Interviewer: The target is a HyaD/HybD family hydrogenase maturation endopeptidase from Chloroflexota, possibly one domain of it. Here are the target and the 75-residue minibinder we start from.
Target sequence: MIERAFKTLVLGVGNKLMSDEGIGVHVIERLASRYKLPEEVQVLDGGTLGLDLLYYLEGIENLLIVDAAQTGREAGTMIRLEDDEVPAFMSVKISPHQMGVPDMLAAAKMKDIYPKRLVLWGIQPDEITLSLDLSPTLASKVDSLTDKLVDELRGWGYEPIPVS
Starting binder sequence: MKRIIIYVLNVNTFDFSDEVLREIVEKLKKILKSEEKIDREMEFDLTSEADGNTYRVLVVFSDDGKTFIKRIERV

Predicted structure:
Amino acid sequence: MIERAFKTLVLGVGNKLMSDEGIGVHVIERLASRYKLPEEVQVLDGGTLGLDLLYYLEGIENLLIVDAAQTGREAGTMIRLEDDEVPAFMSVKISPHQMGVPDMLAAAKMKDIYPKRLVLWGIQPDEITLSLDLSPTLASKVDSLTDKLVDELRGWGYEPIPVS
Amino acid sequence: MKRIIIYVLNVNTFDFSDEVLREIVEKLKKILKSEEKIDREMEFDLTSEADGNTYRVLVVFSDDGKTFIKRIERV
């Protein structure tokens, strides 16, 4: 039996122990609980794994990231970044993660495994405290942010199937 | 009073229930608030009320005051 190869990675990043910094993990948990995804789509809790994430980029053509993002806007503001916008944004907006998305993307480019399509959905955090609970503001946004990820997958030609 | 910030290093929190993670975080908070001198790393065991399993937690403290959960393993 040949091991299946993923072409698309949906990556939630962040620190689940620090309230709104865990929003990316919460959203992919919601996505995975509510949808059956095609076999070539992998959903991954990237946590704060850093360069170990390069393993998961092998063979990936499409990368979809969800993370907390310091936008300078009010809490709960969503931002969509595409392709070259992602590293450009991350170079001037420092994430509180140790090994961040920019370092992973730079390493992927050096290893010639950079994805053909890259989208990041970010959301402005409200609270960054030691808690597994999202702030009320961000908790109210989990579903809409999950819907954004579903729309991106549909735009790439996938059809996530709601589970009942 | 120092702000408590806990990071996760090379641990996939998907492997553990939210209830277990809460118990670990609460125990670590008590250790950090005790004002005892803490070495650069420490290890503690926690038997979870949520699932009855015992977890061994390795914690590392950086010079800049950050706290890292480096390892959680079921023992």
Where on the target does this binder sit, and what holds it there?

Designer: Enzymes of this family trim the hydrogenase large subunit as it matures. The modelled site is mostly loops: Asn15 to Met18, Gly47 to Leu49, His97, and the stretch from Ile128 to Asp133, with Glu29 on a helix and Asp45 on a strand. It mixes greasy residues (Leu17, Met18, Leu130, Leu132) with charged ones (Lys16, Glu29, Asp45, Asp133). The binder brings two elements to it. Strand 1 and the loops around it supply Ile4, Ile5, Ile6, Val8, Asn12 and Phe14, and helix 1 supplies Asp18, Leu21, Arg22, Val25 and Lys29. Keep in mind that every structure and every verdict on binding here comes out of computation; nobody has tested any of it at the bench.

Interviewer: The first round combines three mutations: R3N and F14S in loops, and V8L on strand 1. How does the combination fare against the starting design?

Designer: It is predicted to be deleterious, so the starting design remains the parent. Before the change, the binder's Phe14 lies against the target's Val25, Ile28, Glu29 and Asp45, and its backbone hydrogen-bonds to Asp45. Val8 covers Leu17 and Arg3 only grazes Ile128. The variant's placement is too uncertain to read new contacts. Serine offers far less nonpolar surface than phenylalanine, which may contribute, but three changes at once leave the blame shared.

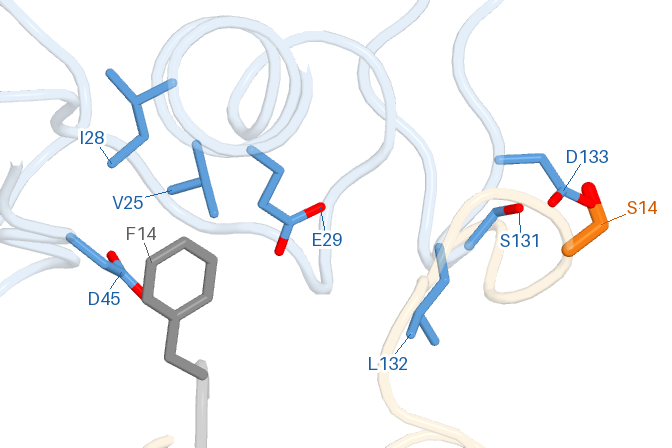
F14S on the binder, laid onto the earlier design's pose, with the old side chain in gray, the new one in orange and target residues such as Val25, Ile28, Glu29 and Asp45 in blue. In every panel, a dashed line is a polar contact in that particular model; the discussion ignores those that don't recur across predictions.

Interviewer: The next round makes one mutation, D18S, on helix 1. What does it do?

Designer: Predicted affinity is lower, and the parent stands. In the parent, Asp18 forms a salt bridge with the target's Lys16 and also lies against Leu132. Serine is polar but uncharged, so it cannot keep that salt bridge, and this is the likely reason for the drop. The model no longer places the variant with confidence.

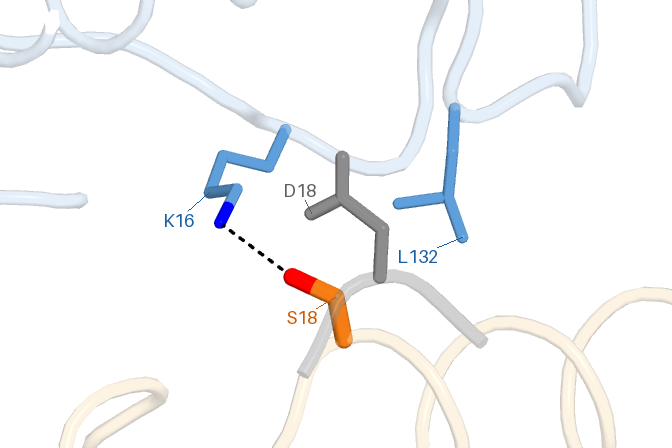
D18S on helix 1 of the binder, near Lys16 and Leu132 of the target.

Interviewer: Now I6V, a trim of one hydrophobic side chain on strand 1. Does the parent change?

Designer: It does: the mutation is predicted to be beneficial, and Val6 is carried forward. Both versions keep the backbone hydrogen bond to the target's Asn15 and the packing against Leu130. Elsewhere the model actually loses two contacts, Val8's backbone hydrogen bond to Thr48 and Phe14's touch on Glu29. The listed contacts therefore don't explain the gain. What can be said is that valine stays hydrophobic, as a neighbor of Leu130 should be.

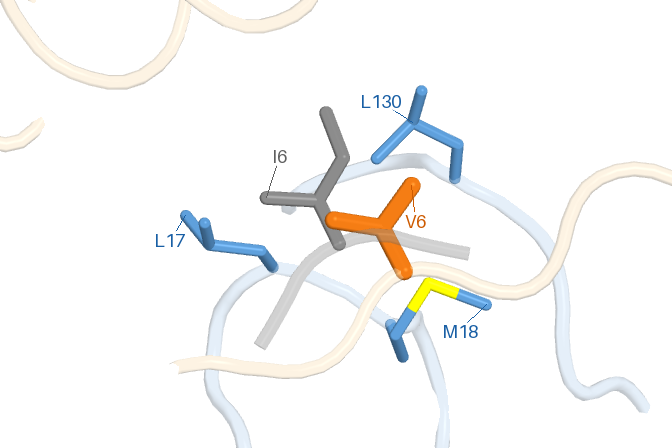
I6V on strand 1 of the binder, with Leu17, Met18 and Leu130 of the target.

Interviewer: With Val6 in the parent, the next round tries L9E, a hydrophobic residue on strand 1 swapped for an acid.

Designer: This one is predicted to be neutral, so the parent is kept. Leu9 has only a marginal contact with the target's Gln98, and Glu9 has an equally marginal one with Thr48. Both neighbors are polar, and so little of the side chain is engaged that a charge probably costs nothing here.

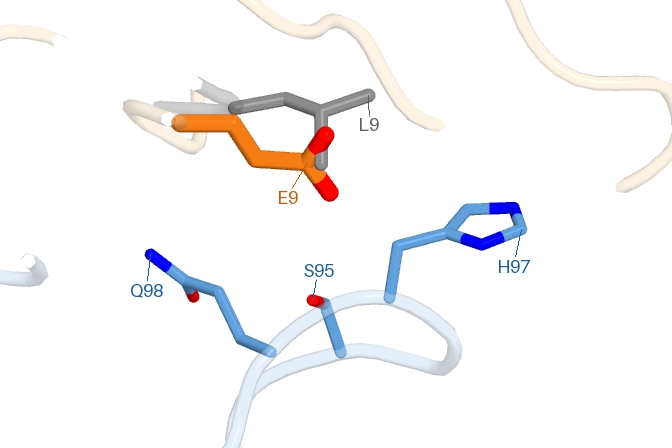
L9E on strand 1 of the binder, near Ser95, His97 and Gln98 of the target.

Interviewer: The same kind of swap comes up on strand 4: I69E. What happens there?

Designer: The modelled interaction gets much weaker, and the parent stays. Ile69 makes only a light contact with the target's Leu17, and with glutamate the predicted pose is no longer reliable. A negative charge is a poor neighbor for a leucine, which may be part of it, though so slight a contact hardly accounts for so large a loss.

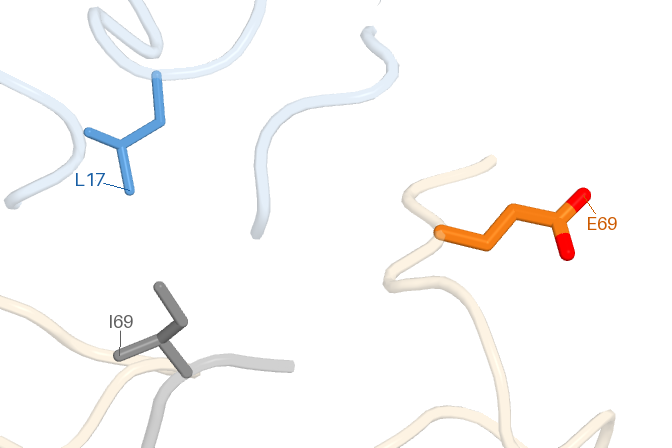
I69E on strand 4 of the binder, laid onto the earlier design's pose, near Leu17 of the target.

Interviewer: Next, two mutations on helix 1 together: R22E and K29S. How do they do?

Designer: The pair is predicted to be harmful, and the parent is unchanged. Arg22 forms a salt bridge with the target's Asp133. Glutamate reverses the charge, so attraction probably turns into repulsion, and only a faint contact with Leu132 remains. Lys29's side chain hydrogen-bonds to the backbone of Leu130, and Ser29 keeps no more than a light touch there. Val8 regains its backbone hydrogen bond to Thr48, evidently not enough to compensate. The two losses can't be weighed separately.

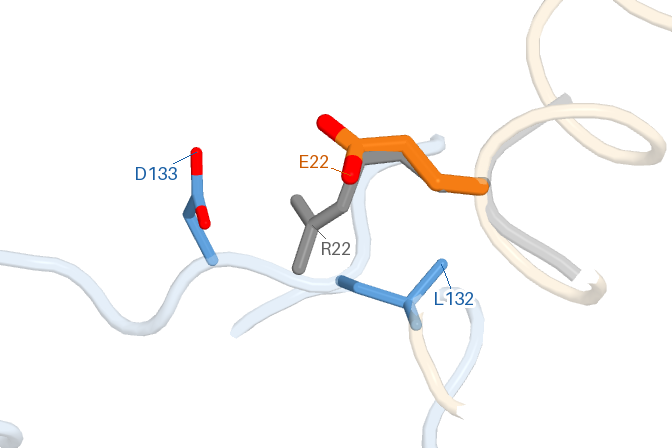
R22E on helix 1 of the binder, near Leu132 and Asp133 of the target.

Interviewer: The following round changes three places: V6S on strand 1, F14A in the loop, and L21I on helix 1.

Designer: Together they are expected to reduce affinity greatly, so the parent holds. In it, Val6 sits on the target's Leu130 with its backbone bonded to Asn15, Phe14 lies against Asp45, and Leu21 packs on Leu17 and Leu132. None of this can be traced in the variant, whose pose is poorly defined. Serine's polarity suits a leucine neighbor badly, a plausible contributor, but the round doesn't say which mutation matters most.

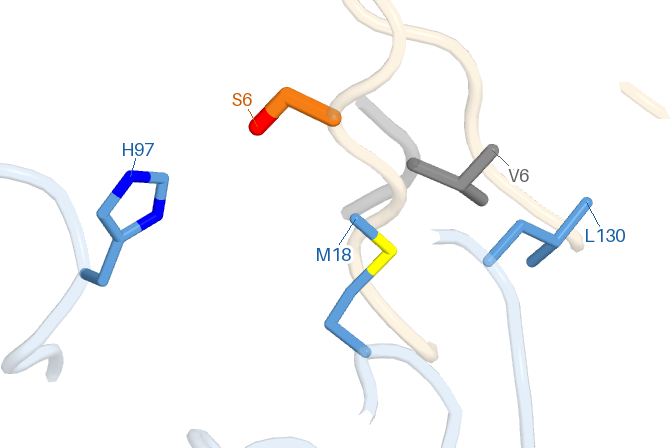
V6S on strand 1 of the binder, near Met18, His97 and Leu130 of the target.

Interviewer: Back to helix 1 for D18M with K29T. What is the verdict?

Designer: Strongly deleterious, according to the predictions, and the parent remains. Asp18 has its salt bridge with the target's Lys16, although it also sits near Glu29, which carries the same charge. Methionine removes the charge altogether, so the attraction to Lys16 probably goes with it. Threonine also replaces the lysine that hydrogen-bonds to Leu130's backbone. The variant has no dependable pose, and the two effects stay entangled.

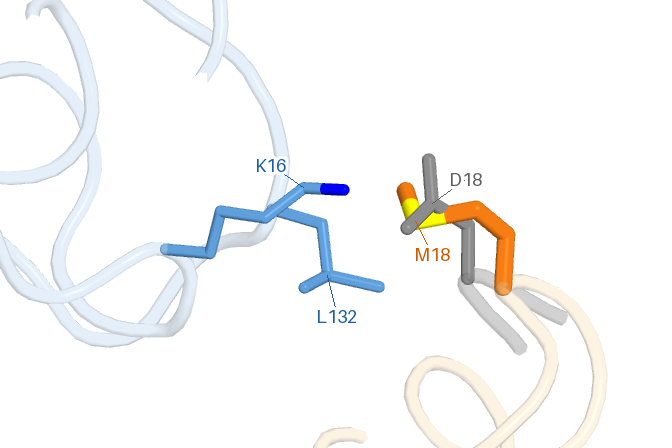
D18M on helix 1 of the binder, near Lys16 and Leu132 of the target.

Interviewer: Then two small trims: T13A in the loop and L32V on helix 1.

Designer: The modelled interaction gets weaker, and the parent is retained. Oddly, the contact list looks fuller in places. Ala13 rests on the target's Lys16 where Thr13 only skims Lys16 and Leu17, and Phe14 picks up Ile28 and Glu29. On the other side, Leu32's light touch on Leu130 disappears with valine. The contacts don't explain the result, a reminder that counting them is not the same as judging an interface.

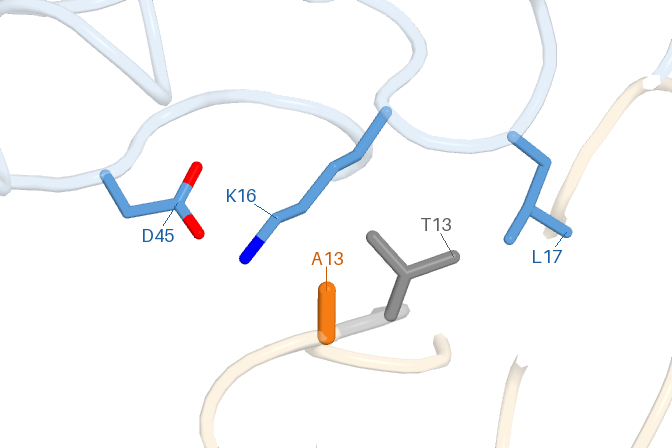
T13A in a binder loop, near Lys16, Leu17 and Asp45 of the target.

Interviewer: Position 6 returns with V6A, this time alongside F14L. What do we see?

Designer: The pair is predicted to be deleterious; the parent keeps Val6 and Phe14. Ala6 still reaches the target's Leu130, but the backbone hydrogen bond to Asn15 is gone. Leu14 keeps its packing on Asp45. The whole pose shifts, and Ile5 comes away from Met18. Alanine offers less hydrophobic surface than valine, which may loosen the strand's hold, though F14L could share the responsibility.

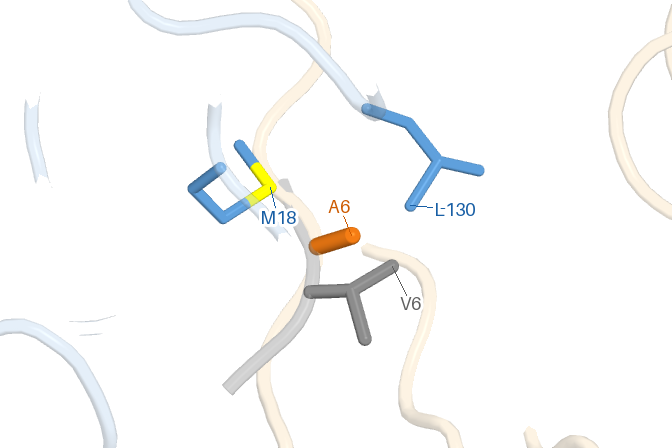
V6A on strand 1 of the binder, near Met18 and Leu130 of the target.

Interviewer: Now three mutations: V6N and Y7E on strand 1, and V25K on helix 1.

Designer: Predicted affinity is much lower, and the parent stays. Val25 sits among the target's Leu17, Leu130 and Leu132, and Val6 also covers Leu130, while Tyr7 merely brushes Asn15 and Pro96. The round puts polar or charged side chains at all three positions, two of them facing leucines. That mismatch probably explains much of the loss, but the pose is unresolved and the shares are unknown.

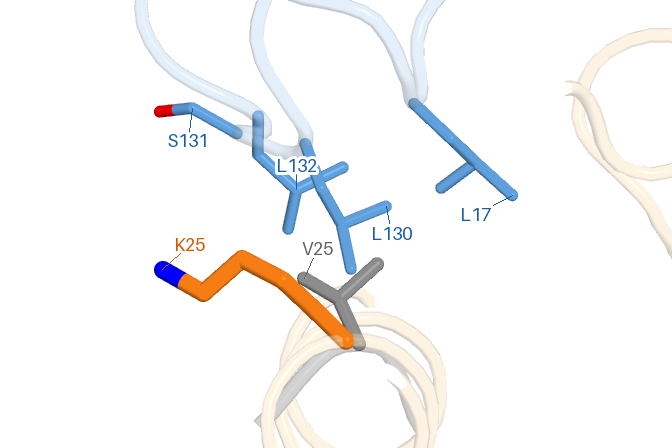
V25K on helix 1 of the binder, near Leu17, Leu130, Ser131 and Leu132 of the target.

Interviewer: F14Y in the loop comes next, together with L28R on helix 1.

Designer: This combination is predicted to be very harmful, leaving the parent as it is. Phe14 rests against the target's Asp45, and Leu28 lies on Leu130. Arginine puts a positive charge beside that leucine, a likely problem. Tyrosine keeps the aromatic ring and adds a hydroxyl, and its own effect can't be separated. The model gives no trustworthy placement for the variant.

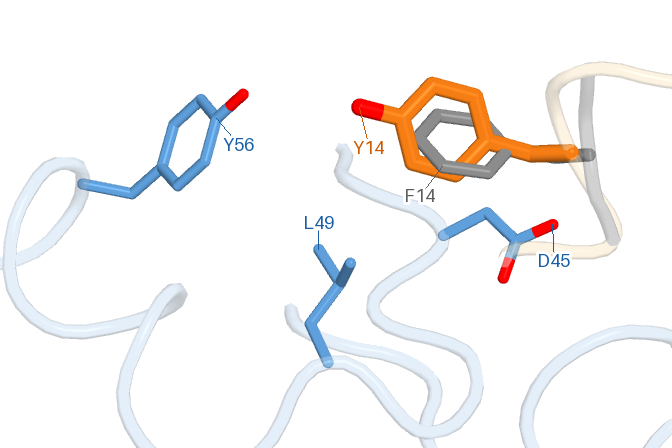
F14Y in a binder loop, near Asp45, Leu49 and Tyr56 of the target.

Interviewer: Position 25 gets a round to itself: V25Y, a larger, aromatic side chain on helix 1.

Designer: The mutation alone is expected to reduce affinity severely, so Val25 remains in the parent. Valine touches three target leucines at once: Leu17, Leu130 and Leu132. Tyrosine is much bulkier and carries a polar hydroxyl, so it may simply not fit among them. The predicted pose is lost, so that stays an inference.

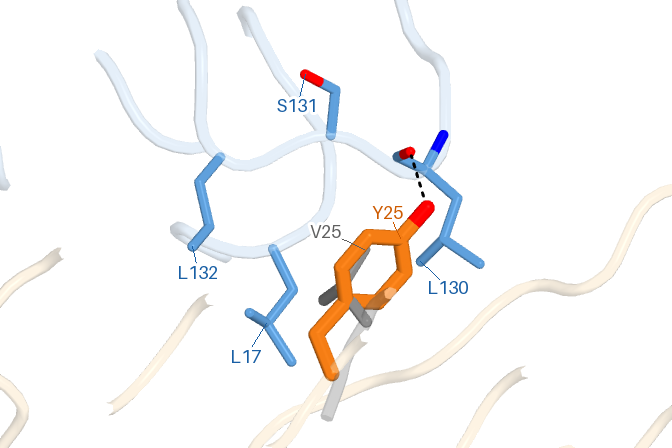
V25Y on helix 1 of the binder, near Leu17, Leu130, Ser131 and Leu132 of the target.

Interviewer: Next is N10H, in the loop just after strand 1.

Designer: It is predicted to be harmless but no improvement, and the parent is kept. Asn10 has no lasting contact with the target, and His10 manages only a faint one with Asp52. With so little at stake on either side, an unchanged prediction is what one would expect.

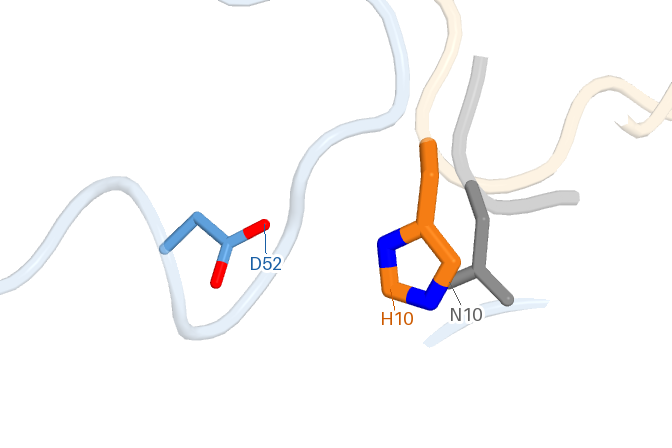
N10H in a binder loop, near Asp52 of the target.

Interviewer: The following round joins I5M, L9E and F14A. L9E has been tried alone and F14A in other company. What happens here?

Designer: The trio is predicted to be beneficial, and all three mutations join Val6 in the parent. Met5 touches the target's Met18 more lightly than Ile5 does, Glu9 just reaches His97, and Ala14 still packs on Asp45. Nothing there accounts for the gain. L9E alone is neutral, so the benefit probably involves I5M, F14A or the combination. It also suggests that F14A isn't bound to be damaging, despite the earlier round that contains it.

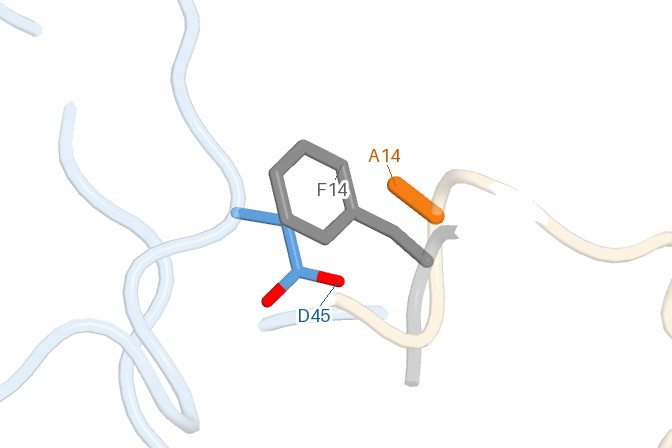
F14A in a binder loop, near Asp45 of the target.

Interviewer: From that new parent, a round pairs I4F with N10G, both in loops flanking strand 1.

Designer: Predicted affinity is higher again, so Phe4 and Gly10 are carried forward too. Ile4 only grazes the target's Met18; Phe4 grazes Met18 and Leu130 as well. Position 10 has no steady contact before or after, and Val6 gives up its packing on Met18. A larger aromatic side chain near two hydrophobic residues is a reasonable source of the gain, but N10G isn't tested by itself, so the credit stays shared.

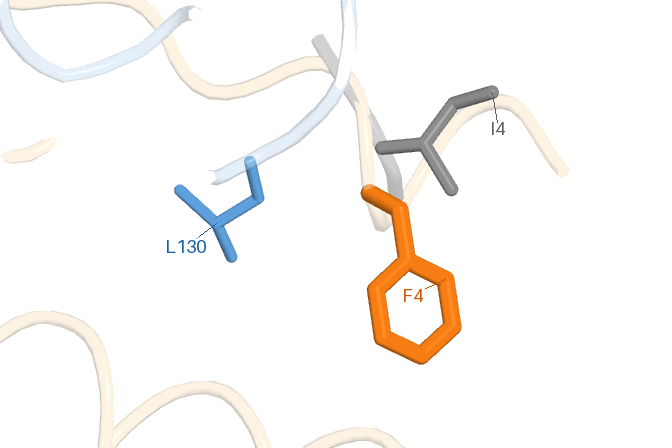
I4F in a binder loop, near Leu130 of the target.

Interviewer: Then R40E, a full charge reversal in a loop.

Designer: The prediction barely moves: the mutation counts as neutral, and the parent keeps Arg40. Neither side chain has a steady contact with the target. With no partner within reach, even reversing the charge appears to matter little.

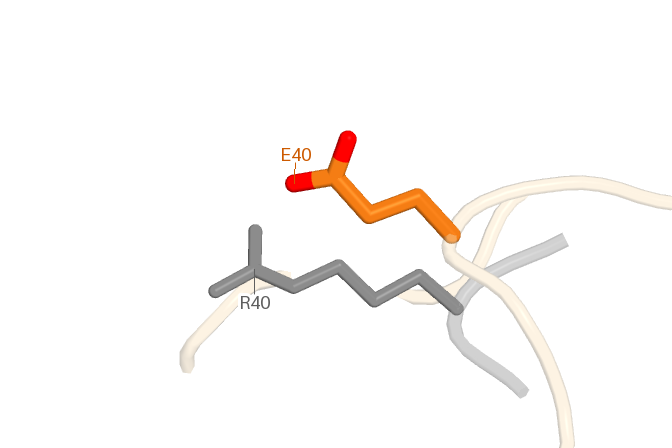
R40E in a binder loop, with no target residue close enough to be drawn.

Interviewer: F44Y is on strand 2 and, like Arg40, Phe44 has no steady contact with the target. Does it behave the same way?

Designer: No, it is predicted to be strongly deleterious, and the parent keeps Phe44. The binder's pose shifts: Val8 leaves the target's Thr48 and Val25 leaves Leu17, while Thr13 gains Leu17 and Ile69 gains Leu130. Since position 44 doesn't touch the target, its direct contacts explain nothing. The added hydroxyl may disturb the binder itself, but that is a guess.

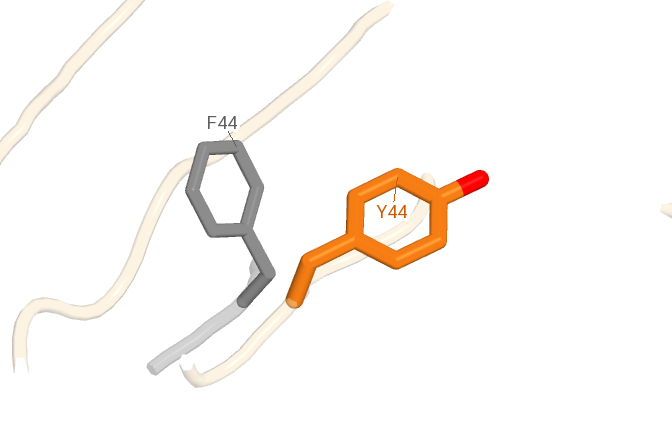
F44Y on strand 2 of the binder, with no target residue close enough to be drawn.

Interviewer: And V8E on strand 1 with V11L in the loop after it?

Designer: The modelled interaction gets far weaker, and the parent is unchanged. Val8 packs on the target's Leu17 and Thr48, whereas Glu8 only skims Asn15 and Thr48. Val11's backbone hydrogen bond to Thr48 is lost with leucine. The pose shifts, and Met5 and Val25 lose Met18 and Leu17. A charge in place of a hydrophobic side chain beside Leu17 is a likely cause, but V11L may contribute.

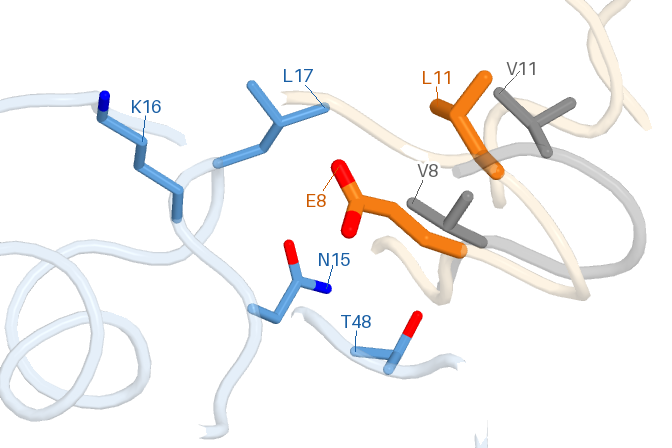
V8E and V11L on the binder, near Asn15, Lys16, Leu17 and Thr48 of the target.

Interviewer: Which design is the best overall, then?

Designer: The parent as it stands, with I4F, I5M, I6V, L9E, N10G and F14A relative to the start. Its predicted affinity is far higher than the starting design's, and its modelled interface is confident.
Best design sequence: MKRFMVYVEGVNTADFSDEVLREIVEKLKKILKSEEKIDREMEFDLTSEADGNTYRVLVVFSDDGKTFIKRIERV

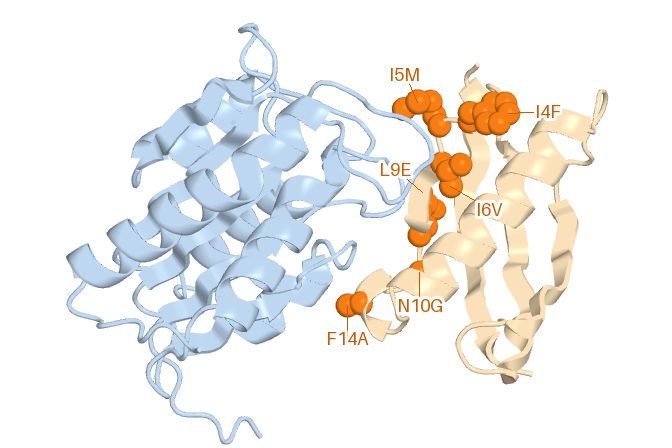
The whole complex, with the target in pale blue, the binder in pale orange and the side chains that differ from the start as orange spheres.

Interviewer: What does this target want from a binder?

Designer: The predictions favor a hydrophobic center with charges placed around it. Position 25 on helix 1 needs a compact hydrophobic side chain among Leu17, Leu130 and Leu132; tyrosine alone is very harmful there, and lysine appears only in a failing combination. Position 6 favors valine, which beats isoleucine on its own, while serine, alanine and asparagine all occur in combinations that lose. Val8 fits beside Leu17 and Thr48, though its replacements are tried only alongside other mutations.

Around that center, position 18 wants an acid to pair with Lys16, since serine alone weakens the prediction. Arg22 suits Asp133 and Lys29 suits the backbone of Leu130, but their replacements never appear singly, so that advice rests more on the contacts than on the outcomes.

Avoid a negative charge at position 69, near Leu17, and leave Phe44 alone even though it never touches the target. Positions 9 and 40 tolerate glutamate, and position 10 tolerates histidine, so the predictions leave room there. Positions 4, 5 and 14 carry phenylalanine, methionine and alanine in the best design, but those changes arrive in groups, and their separate worth remains open.